Redesigning a minibinder against a Planctomycetota response regulatory domain

The starting design is an 87-residue helical minibinder, and its target is a response regulatory domain-containing protein from Planctomycetota. Every structure and binding effect here comes from computation rather than laboratory measurement.

Target sequence: MKKRVLDVGNCVPDHSSIKHFLGKHFDCEVMQADGAEDALAALRSGPVDLVLVNRKLDMDYSDGIEIIRQIKADADLAKVPAMLITNYDEHQQAAMEIGALRGFGKLELAKPETVAKLQPILGKAKA

Starting binder sequence: GGGEGEEEVRRELRRLVREIEELLRELGQLARERDFPPDDEQVEESRERMRYLARLARQGEDAEIYIELIEELKEYLKKRIRRIRSQ

Folding the sequences together gives this model.
């Protein structure tokens, strides 16, 4: 069963790295959004198993946690697992307080702990 | 494999790594001078991605794919620097 991941607010190279990492370890499709408008549209257009939101949106440097807040405040979307992408623990804590799962940072993409964190959502890891 | 091709790939990779390190140093300096994104997290993340991709490219298998991803990063950094300088 192929999982669907929405990656929000990353520049093209960071999105490419996240897509490569996820595809290496999981049977999933990774979609890209730049900000709240297209992220919410994507969430409403079809099933999404996980939303990853960058701490600072590449397009305008606004705080990505606000997108998570909007997702969790929407009755139709609140059940979608959401994670903030940041290496900073204080920002992960803030996201969890509004309903996100503890996410990960881009410096953690090579770590096996990141794969283990994602398995309950994305299924059994490859290799 | 293939002597000349492999050495050319390694030479291209060394050049790209040097260029990106220079761009990252410049970007970090500009960001600190302007108190403006990218912040230290963004710069550090880009450096680690470059190092990771370069390691994969040196392993030889599908090196061209990883070099292409490194080129993508280089072009993004150049664009970001130009944008900051034009402000």
């Amino acid at each position: 069963m192929k999982k669907r991941v929405l990656d929000v607010g990353n520049c093209v190279p960071d999105h490419s790295s996240i897509k490569h990492f996820l595809g290496k370890h999981f049977d999933c499709e990774v979609m890209q959004a730049d900000g709240a408008e297209d992220a919410l549209a994507a969430l409403r257009s079809g099933p999404v198993d996980l939303v990853l939101v960058n701490r600072k949106l590449d397009m305008d440097y606004s705080d990505g946690i606000e997108i998570i807040r909007q997702i969790k405040a929407d009755a139709d979307l609140a059940k979608v697992p959401a994670m903030l992408i940041t290496n900073y623990d204080e920002h992960q804590q803030a996201a969890m307080e509004i309903g996100a799962l503890r996410g990960f940072g881009k410096l953690e993409l090579a770590k096996p702990e990141t794969v283990a964190k994602l398995q309950p959502i994305l299924g059994k890891a490859k290799a | 494999g293939g002597g000349e091709g492999e050495e050319e790939v390694r030479r291209e990779l060394r050049r790209l790594v040097r260029e990106i390190e220079e761009l990252l140093r410049e970007l970090g300096q500009l960001a600190r001078e302007r108190d403006f994104p990218p912040d230290d997290e963004q710069v550090e993340e880009s450096r680690e991605r470059m190092r990771y991709l370069a390691r994969l490219a040196r392993q030889g298998e599908d090196a061209e794919i990883y070099i292409e991803l490194i080129e993508e990063l280089k072009e993004y950094l150049k664009k970001r620097i130009r944008r900051i300088r034009s402000q």

The binder's second helix forms salt bridges with target Asp14, Arg55 and Lys106 and rests against Tyr88 and Leu107. Its third helix lies along target Pro13, Ser16 and His20 and reaches Asp58 and Tyr61. Each variant edits the binder and is compared with the running best, initially this design.

1. The p.Leu73Tyr variant is predicted to gain affinity and becomes the running best. Both side chains pack against target Pro13 from the third helix, but an aromatic face may suit the proline ring better. Binder Glu45 also gains contacts with target Arg55 and Tyr88, so the benefit may be partly indirect.

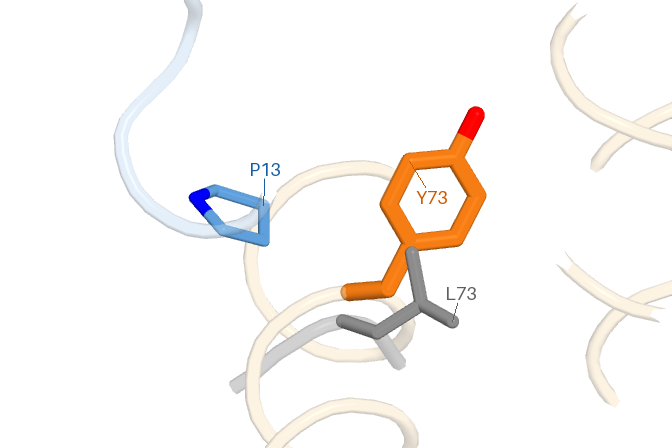
The p.Leu73Tyr edit beside target Pro13, with the old side chain gray, the new one orange and target residues blue. Only one of the repeated predictions is pictured each time, with dashes for its possible hydrogen bonds; a bond that most other predictions lack is treated as absent in the text.

2. In this model, p.Tyr52Pro with p.Tyr73Trp appears to leave the binder far worse at binding, with no reliable placement on the target. Binder Tyr52 had packed against target Leu107 and hydrogen-bonded to the Ala110 backbone. Proline could disrupt the second helix, and tryptophan could crowd target Pro13, but their effects cannot be separated.

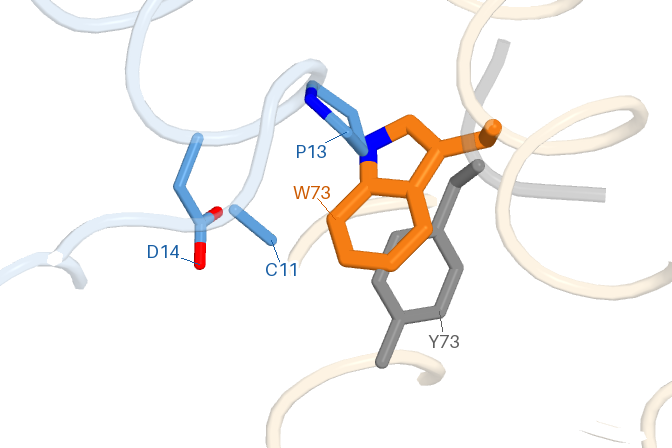
The p.Tyr73Trp edit with target Cys11, Pro13 and Asp14.

3. Should p.Ile65Tyr and p.Leu69Ser be adopted, the target is expected to be held more weakly. Binder Tyr65 keeps the packing against target His20 and adds a hydrogen bond to the Ser16 backbone. However, Ser69 only grazes target Ser17, where leucine covered both serines, and the lost bulk may outweigh the new bond.

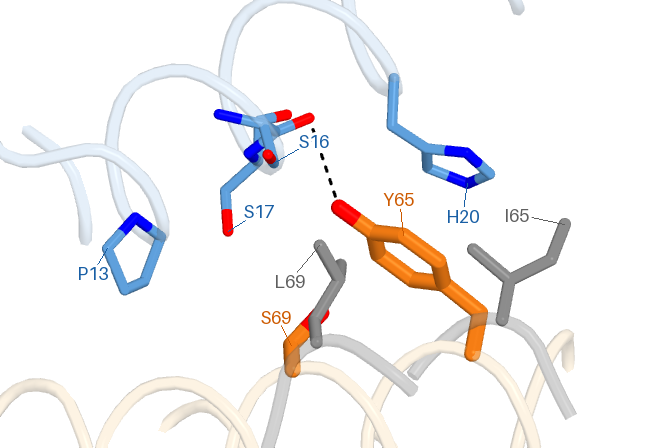
The p.Ile65Tyr and p.Leu69Ser edits with target Pro13, Ser16, Ser17 and His20.

4. The p.Asp39Glu variant is predicted to keep about the same affinity and is not retained. Neither acid makes a lasting target contact from this second-helix position, so extra length seems to offer little.

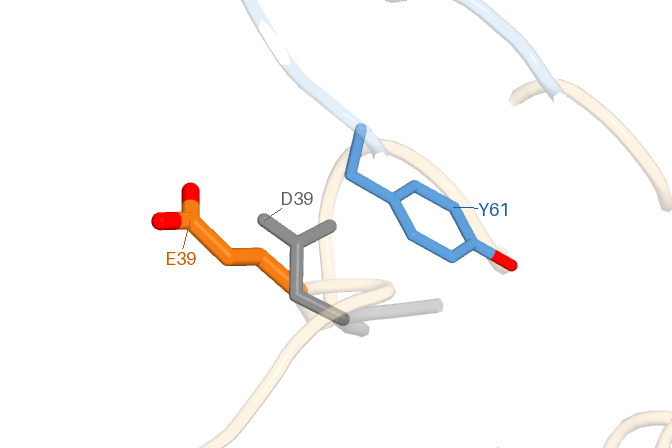
The p.Asp39Glu edit near target Tyr61.

5. In this model, p.Pro38Asp appears to leave the binder worse at binding. The proline's faint contact with target Tyr61 disappears and the binder shifts. Its Glu41 gains hydrogen bonds to target Thr86 and Asn87, but Glu45 loses its salt bridge to Arg55, apparently a poor exchange.

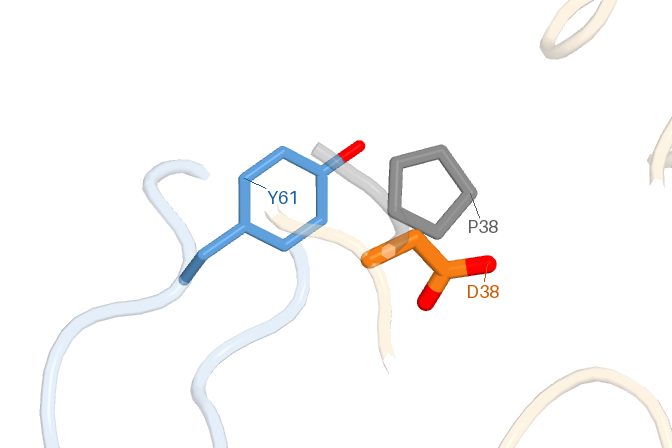
The p.Pro38Asp edit near target Tyr61.

6. Should p.Glu45Asp and p.Arg80Lys be adopted, the target is expected to be held about as tightly, so the running best stands. Binder Asp45 still hydrogen-bonds to target Tyr88 but loses the Arg55 salt bridge, evidently at little net cost. Lys80, like the arginine here, merely brushes target Asp58.

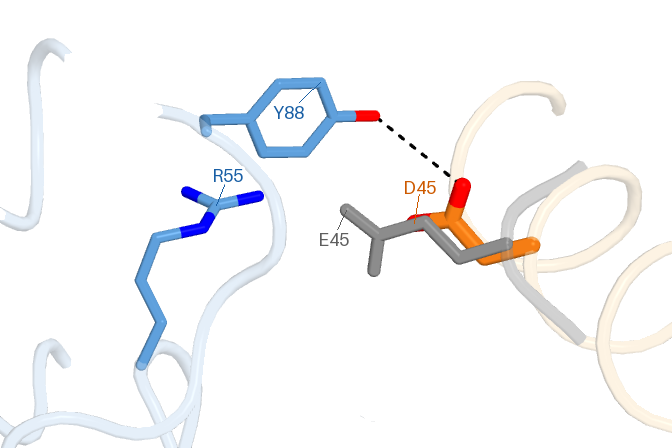
The p.Glu45Asp edit with target Arg55 and Tyr88.

7. The variant combining p.Pro38Asp and p.Leu69Ile is predicted to gain substantial affinity and becomes the running best. Binder Ile69 keeps leucine's contacts with target Ser16 and Ser17 and also reaches Pro13. Asp38 packs against target Tyr61, and binder Asp62 engages His20. Since p.Pro38Asp alone was unfavorable, the differently branched isoleucine probably matters, either by itself or in partnership with it.

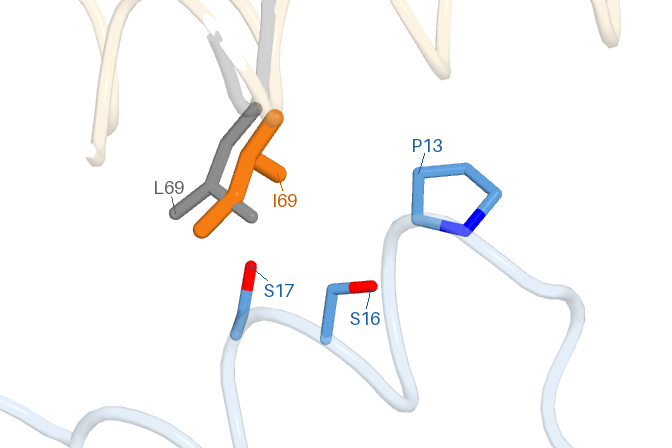
The p.Leu69Ile edit with target Pro13, Ser16 and Ser17.

8. In this model, p.Glu45Met with p.Arg49Leu appears to leave the binder worse at binding. The second helix gives up salt bridges to target Arg55 and Asp14, and the binder moves. Met45 settles against target Asn87 and Leu107, while Leu49 makes only glancing contacts. Hydrophobic side chains may be poor partners for this charged patch.

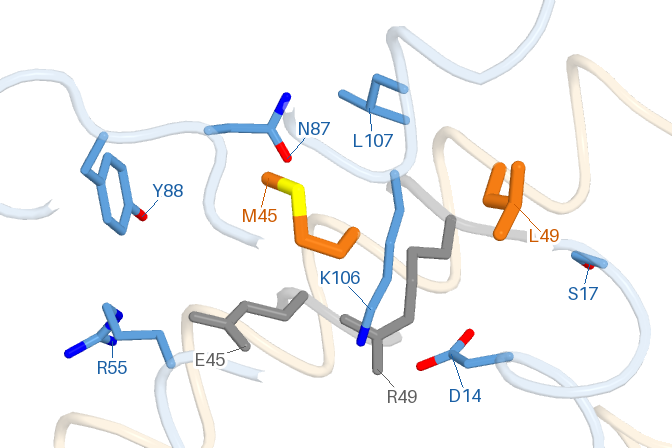
The p.Glu45Met and p.Arg49Leu edits with target Asp14, Arg55, Asn87, Lys106 and Leu107.

9. Should p.Glu41Trp and p.Tyr76Leu be adopted, the target is expected to be held more weakly. Binder Trp41 trades a salt bridge with target Arg55 for packing against Lys56 and Tyr61. Leu76 still meets target Cys11 and Pro13 but lacks the hydroxyl that bonded to Asp58. Either polar loss could be responsible.

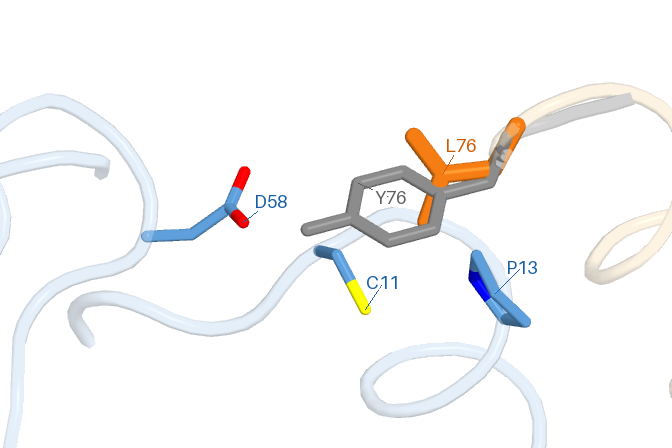
The p.Tyr76Leu edit with target Cys11, Pro13 and Asp58.

10. The variant combining p.Ile65Asn and p.Ile69Thr is predicted to lose much of its affinity, and its position on the target becomes uncertain. The isoleucines had covered target His20, Pro13, Ser16 and Ser17. Smaller polar residues probably remove too much of the third helix's packing surface.

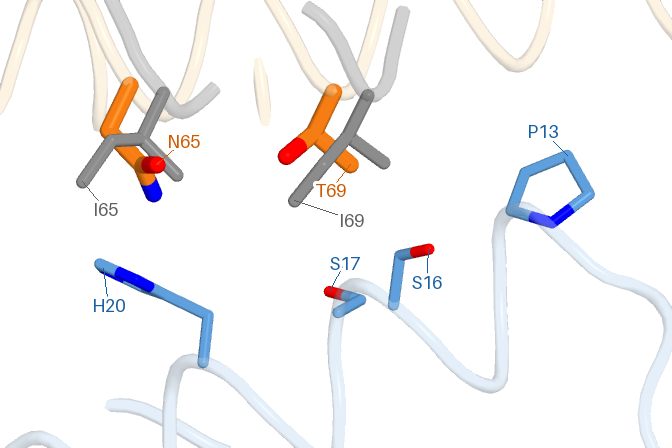
The p.Ile65Asn and p.Ile69Thr edits with target Pro13, Ser16, Ser17 and His20.

11. In this model, p.Glu72Phe with p.Tyr76Leu appears to leave the binder far worse at binding, and no dependable arrangement emerges. Both original residues packed against target Pro13, with Glu72 hydrogen-bonding to Ser16 and Tyr76 to Asp58. Neither replacement side chain can form those bonds, which may explain the result.

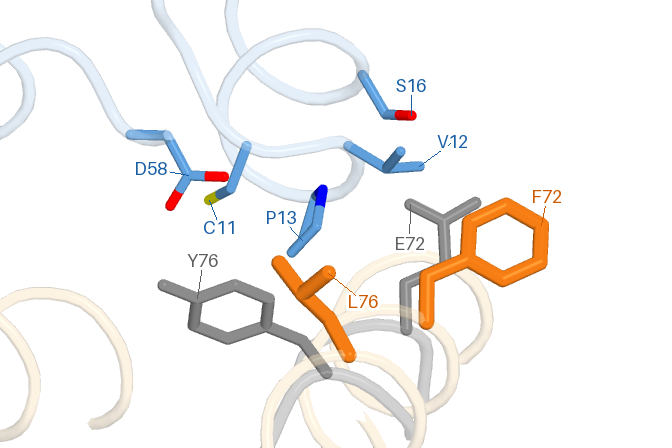
The p.Glu72Phe and p.Tyr76Leu edits with target Cys11, Pro13, Ser16 and Asp58.

12. Should p.Leu53Val and p.Tyr76Gly be adopted, the target is expected to be held far more weakly. Binder residue 53 only skims target Ser17 in either form, whereas Gly76 loses tyrosine's hold on Cys11, Pro13 and Asp58. Glycine also tends to destabilize helices, making it the likelier cause, though it is not tested alone.

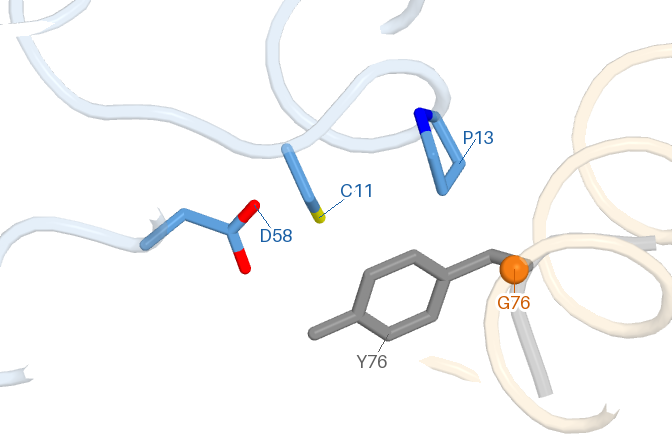
The p.Tyr76Gly edit with target Cys11, Pro13 and Asp58.

13. The variant combining p.Arg49Asn and p.Tyr52Phe is predicted to gain affinity and becomes the running best. Binder Asn49 replaces the salt bridge to target Asp14 with a hydrogen bond and removes a positive charge beside Lys106, plausibly easing repulsion. Phe52 gives up tyrosine's hydrogen bonds to the target backbone but packs against both Leu107 and Ala110, a suitably nonpolar pair. Either edit could supply the gain.

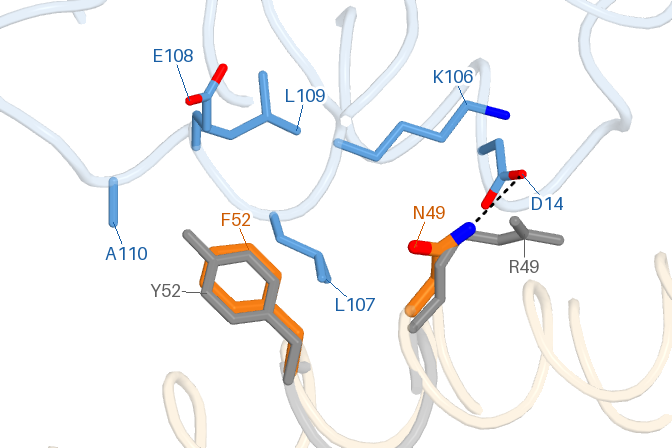
The p.Arg49Asn and p.Tyr52Phe edits with target Asp14, Lys106, Leu107 and Ala110.

14. In this model, p.Glu72Trp appears to leave the binder far worse at binding. Tryptophan packs against target Pro13 and Ser16 but loses the hydrogen bond to the serine. Binder Tyr76 also parts from Pro13, and Asn49 loses its bond to target Asp14. This single edit suggests that nonpolar surface cannot replace glutamate's polar fit.

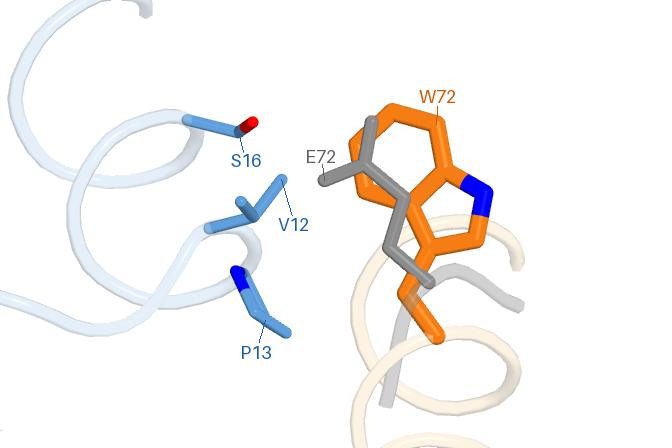
The p.Glu72Trp edit with target Val12, Pro13 and Ser16.

15. Should p.Leu56Ser and p.Arg80Val be adopted, the target is expected to be held far more weakly. Binder Leu56 had only a light touch on target Ala110, but Arg80 in the running best forms a salt bridge with Asp58 and a hydrogen bond with Tyr61. Neither replacement keeps a stable contact. Losing arginine's reach and charge is a plausible cause, though serine may also contribute.

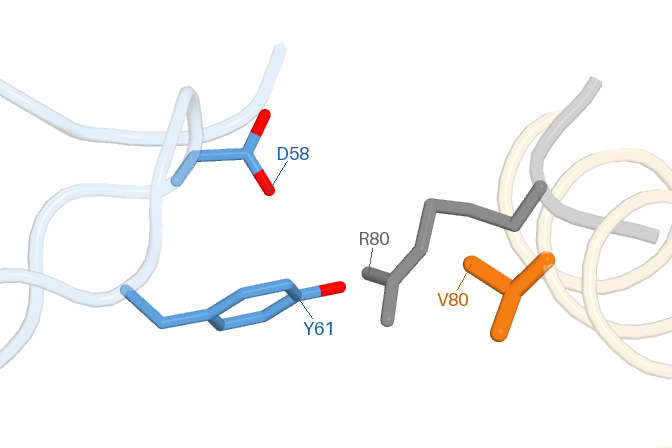
The p.Arg80Val edit with target Asp58 and Tyr61.

16. The p.Ile65Val variant is predicted to keep roughly the same affinity and is not retained. Valine still packs against target His20, suggesting that a slightly smaller hydrophobic side chain suffices.

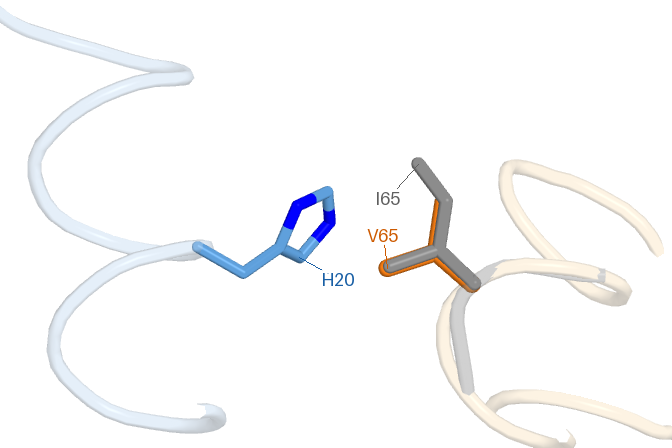
The p.Ile65Val edit beside target His20.

17. In this model, p.Asp39Met with p.Arg83Tyr appears to leave the binder little better or worse at binding, so the running best stays. Binder Asp39 by now hydrogen-bonds to target Tyr61, and methionine drops that bond while preserving the packing. Residue 83 has no persistent target contact in either form.

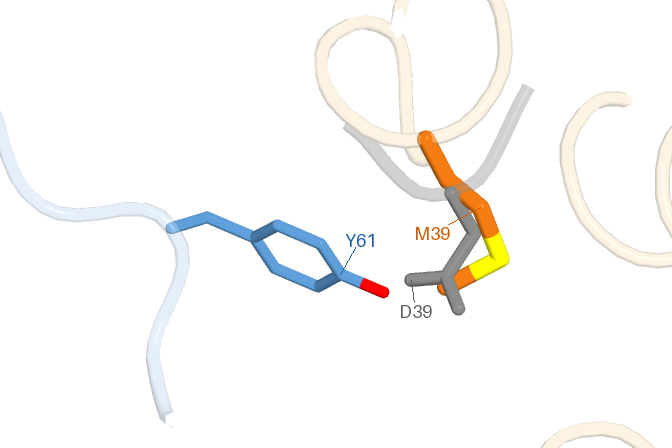
The p.Asp39Met edit beside target Tyr61.

18. Should p.Gly3Asn and p.Glu48Gln be adopted, the target is expected to be held about equally tightly, and neither is kept. Binder residue 3, in the first helix, does not engage the target. Gln48 packs against target Leu107 more than glutamate did, without an evident benefit.

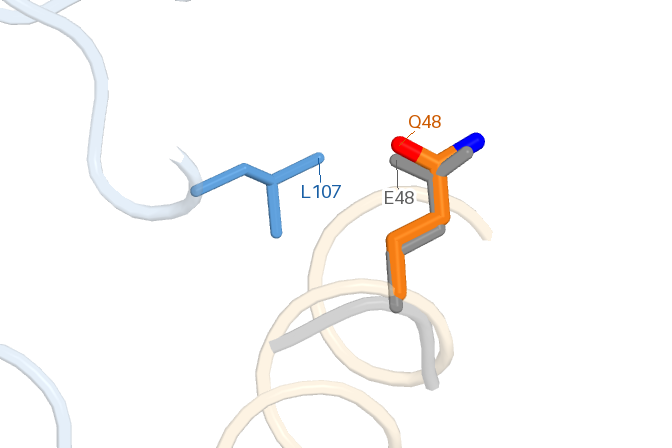
The p.Glu48Gln edit beside target Leu107.

19. The variant combining p.Gln42Asn and p.Glu72Leu is predicted to lose considerable affinity. Binder Asn42 leaves target Tyr61 for hydrogen bonds with Asn54 and the Lys56 backbone. Leu72 packs against target Val12 and Pro13 but cannot bond to Ser16, and the binder shifts. The result fits a need for glutamate at 72, although Asn42 may share the cost.

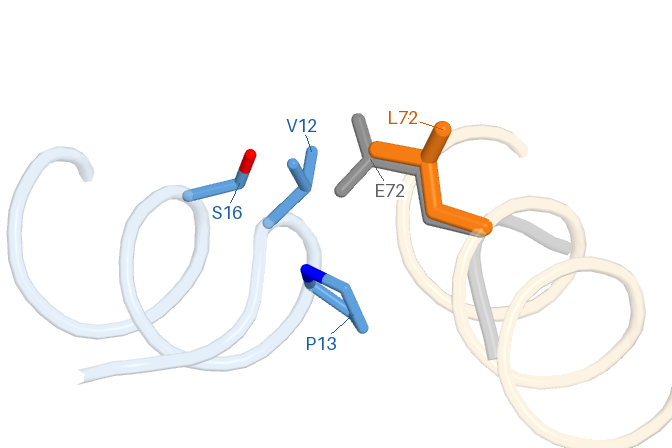
The p.Glu72Leu edit with target Val12, Pro13 and Ser16.

The overall best is variant 13, carrying p.Pro38Asp, p.Arg49Asn, p.Tyr52Phe, p.Leu69Ile and p.Leu73Tyr. It is predicted to bind far better than the starting design, with a confidently modelled interface.

Final binder sequence: GGGEGEEEVRRELRRLVREIEELLRELGQLARERDFPDDDEQVEESRENMRFLARLARQGEDAEIYIEIIEEYKEYLKKRIRRIRSQ

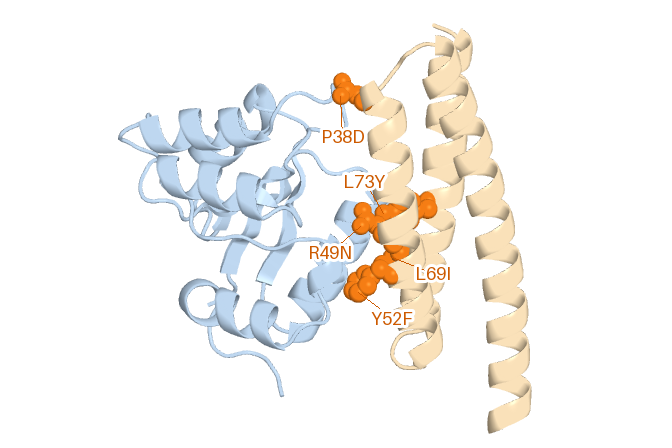
The final complex, with the target pale blue, the binder pale orange and side chains that differ from the start as orange spheres.

The predictions favor a third helix that surrounds target Pro13 with binder Ile69, Glu72, Tyr73 and Tyr76. The last three pair packing with hydrogen bonds, to target Ser16, Asp14 and Asp58 respectively. Binder Arg80 adds a long, positive partner for Asp58. Isoleucine or valine at binder position 65 suits target His20, while nearby binder Glu61 and Asp62 pair with target Lys24.

On the second helix, the favored design has acids at 41 and 45 facing target Arg55, neutral, polar Asn49 between target Asp14 and Lys106, and aromatic Phe52 against Leu107 and Ala110. Binder Asp38, Asp39 and Gln42 gather around target Tyr61, although Asp38 is favored only alongside Ile69. Binder positions 3, 39, 48 and 83 appear tolerant of the changes tried.

The predictions argue against large hydrophobic residues at 72. With less certainty, because these edits came in pairs, they also discourage shrinking Tyr76, removing the charge at 80, small polar residues at 69, hydrophobic residues at both 45 and 49, and proline at 52.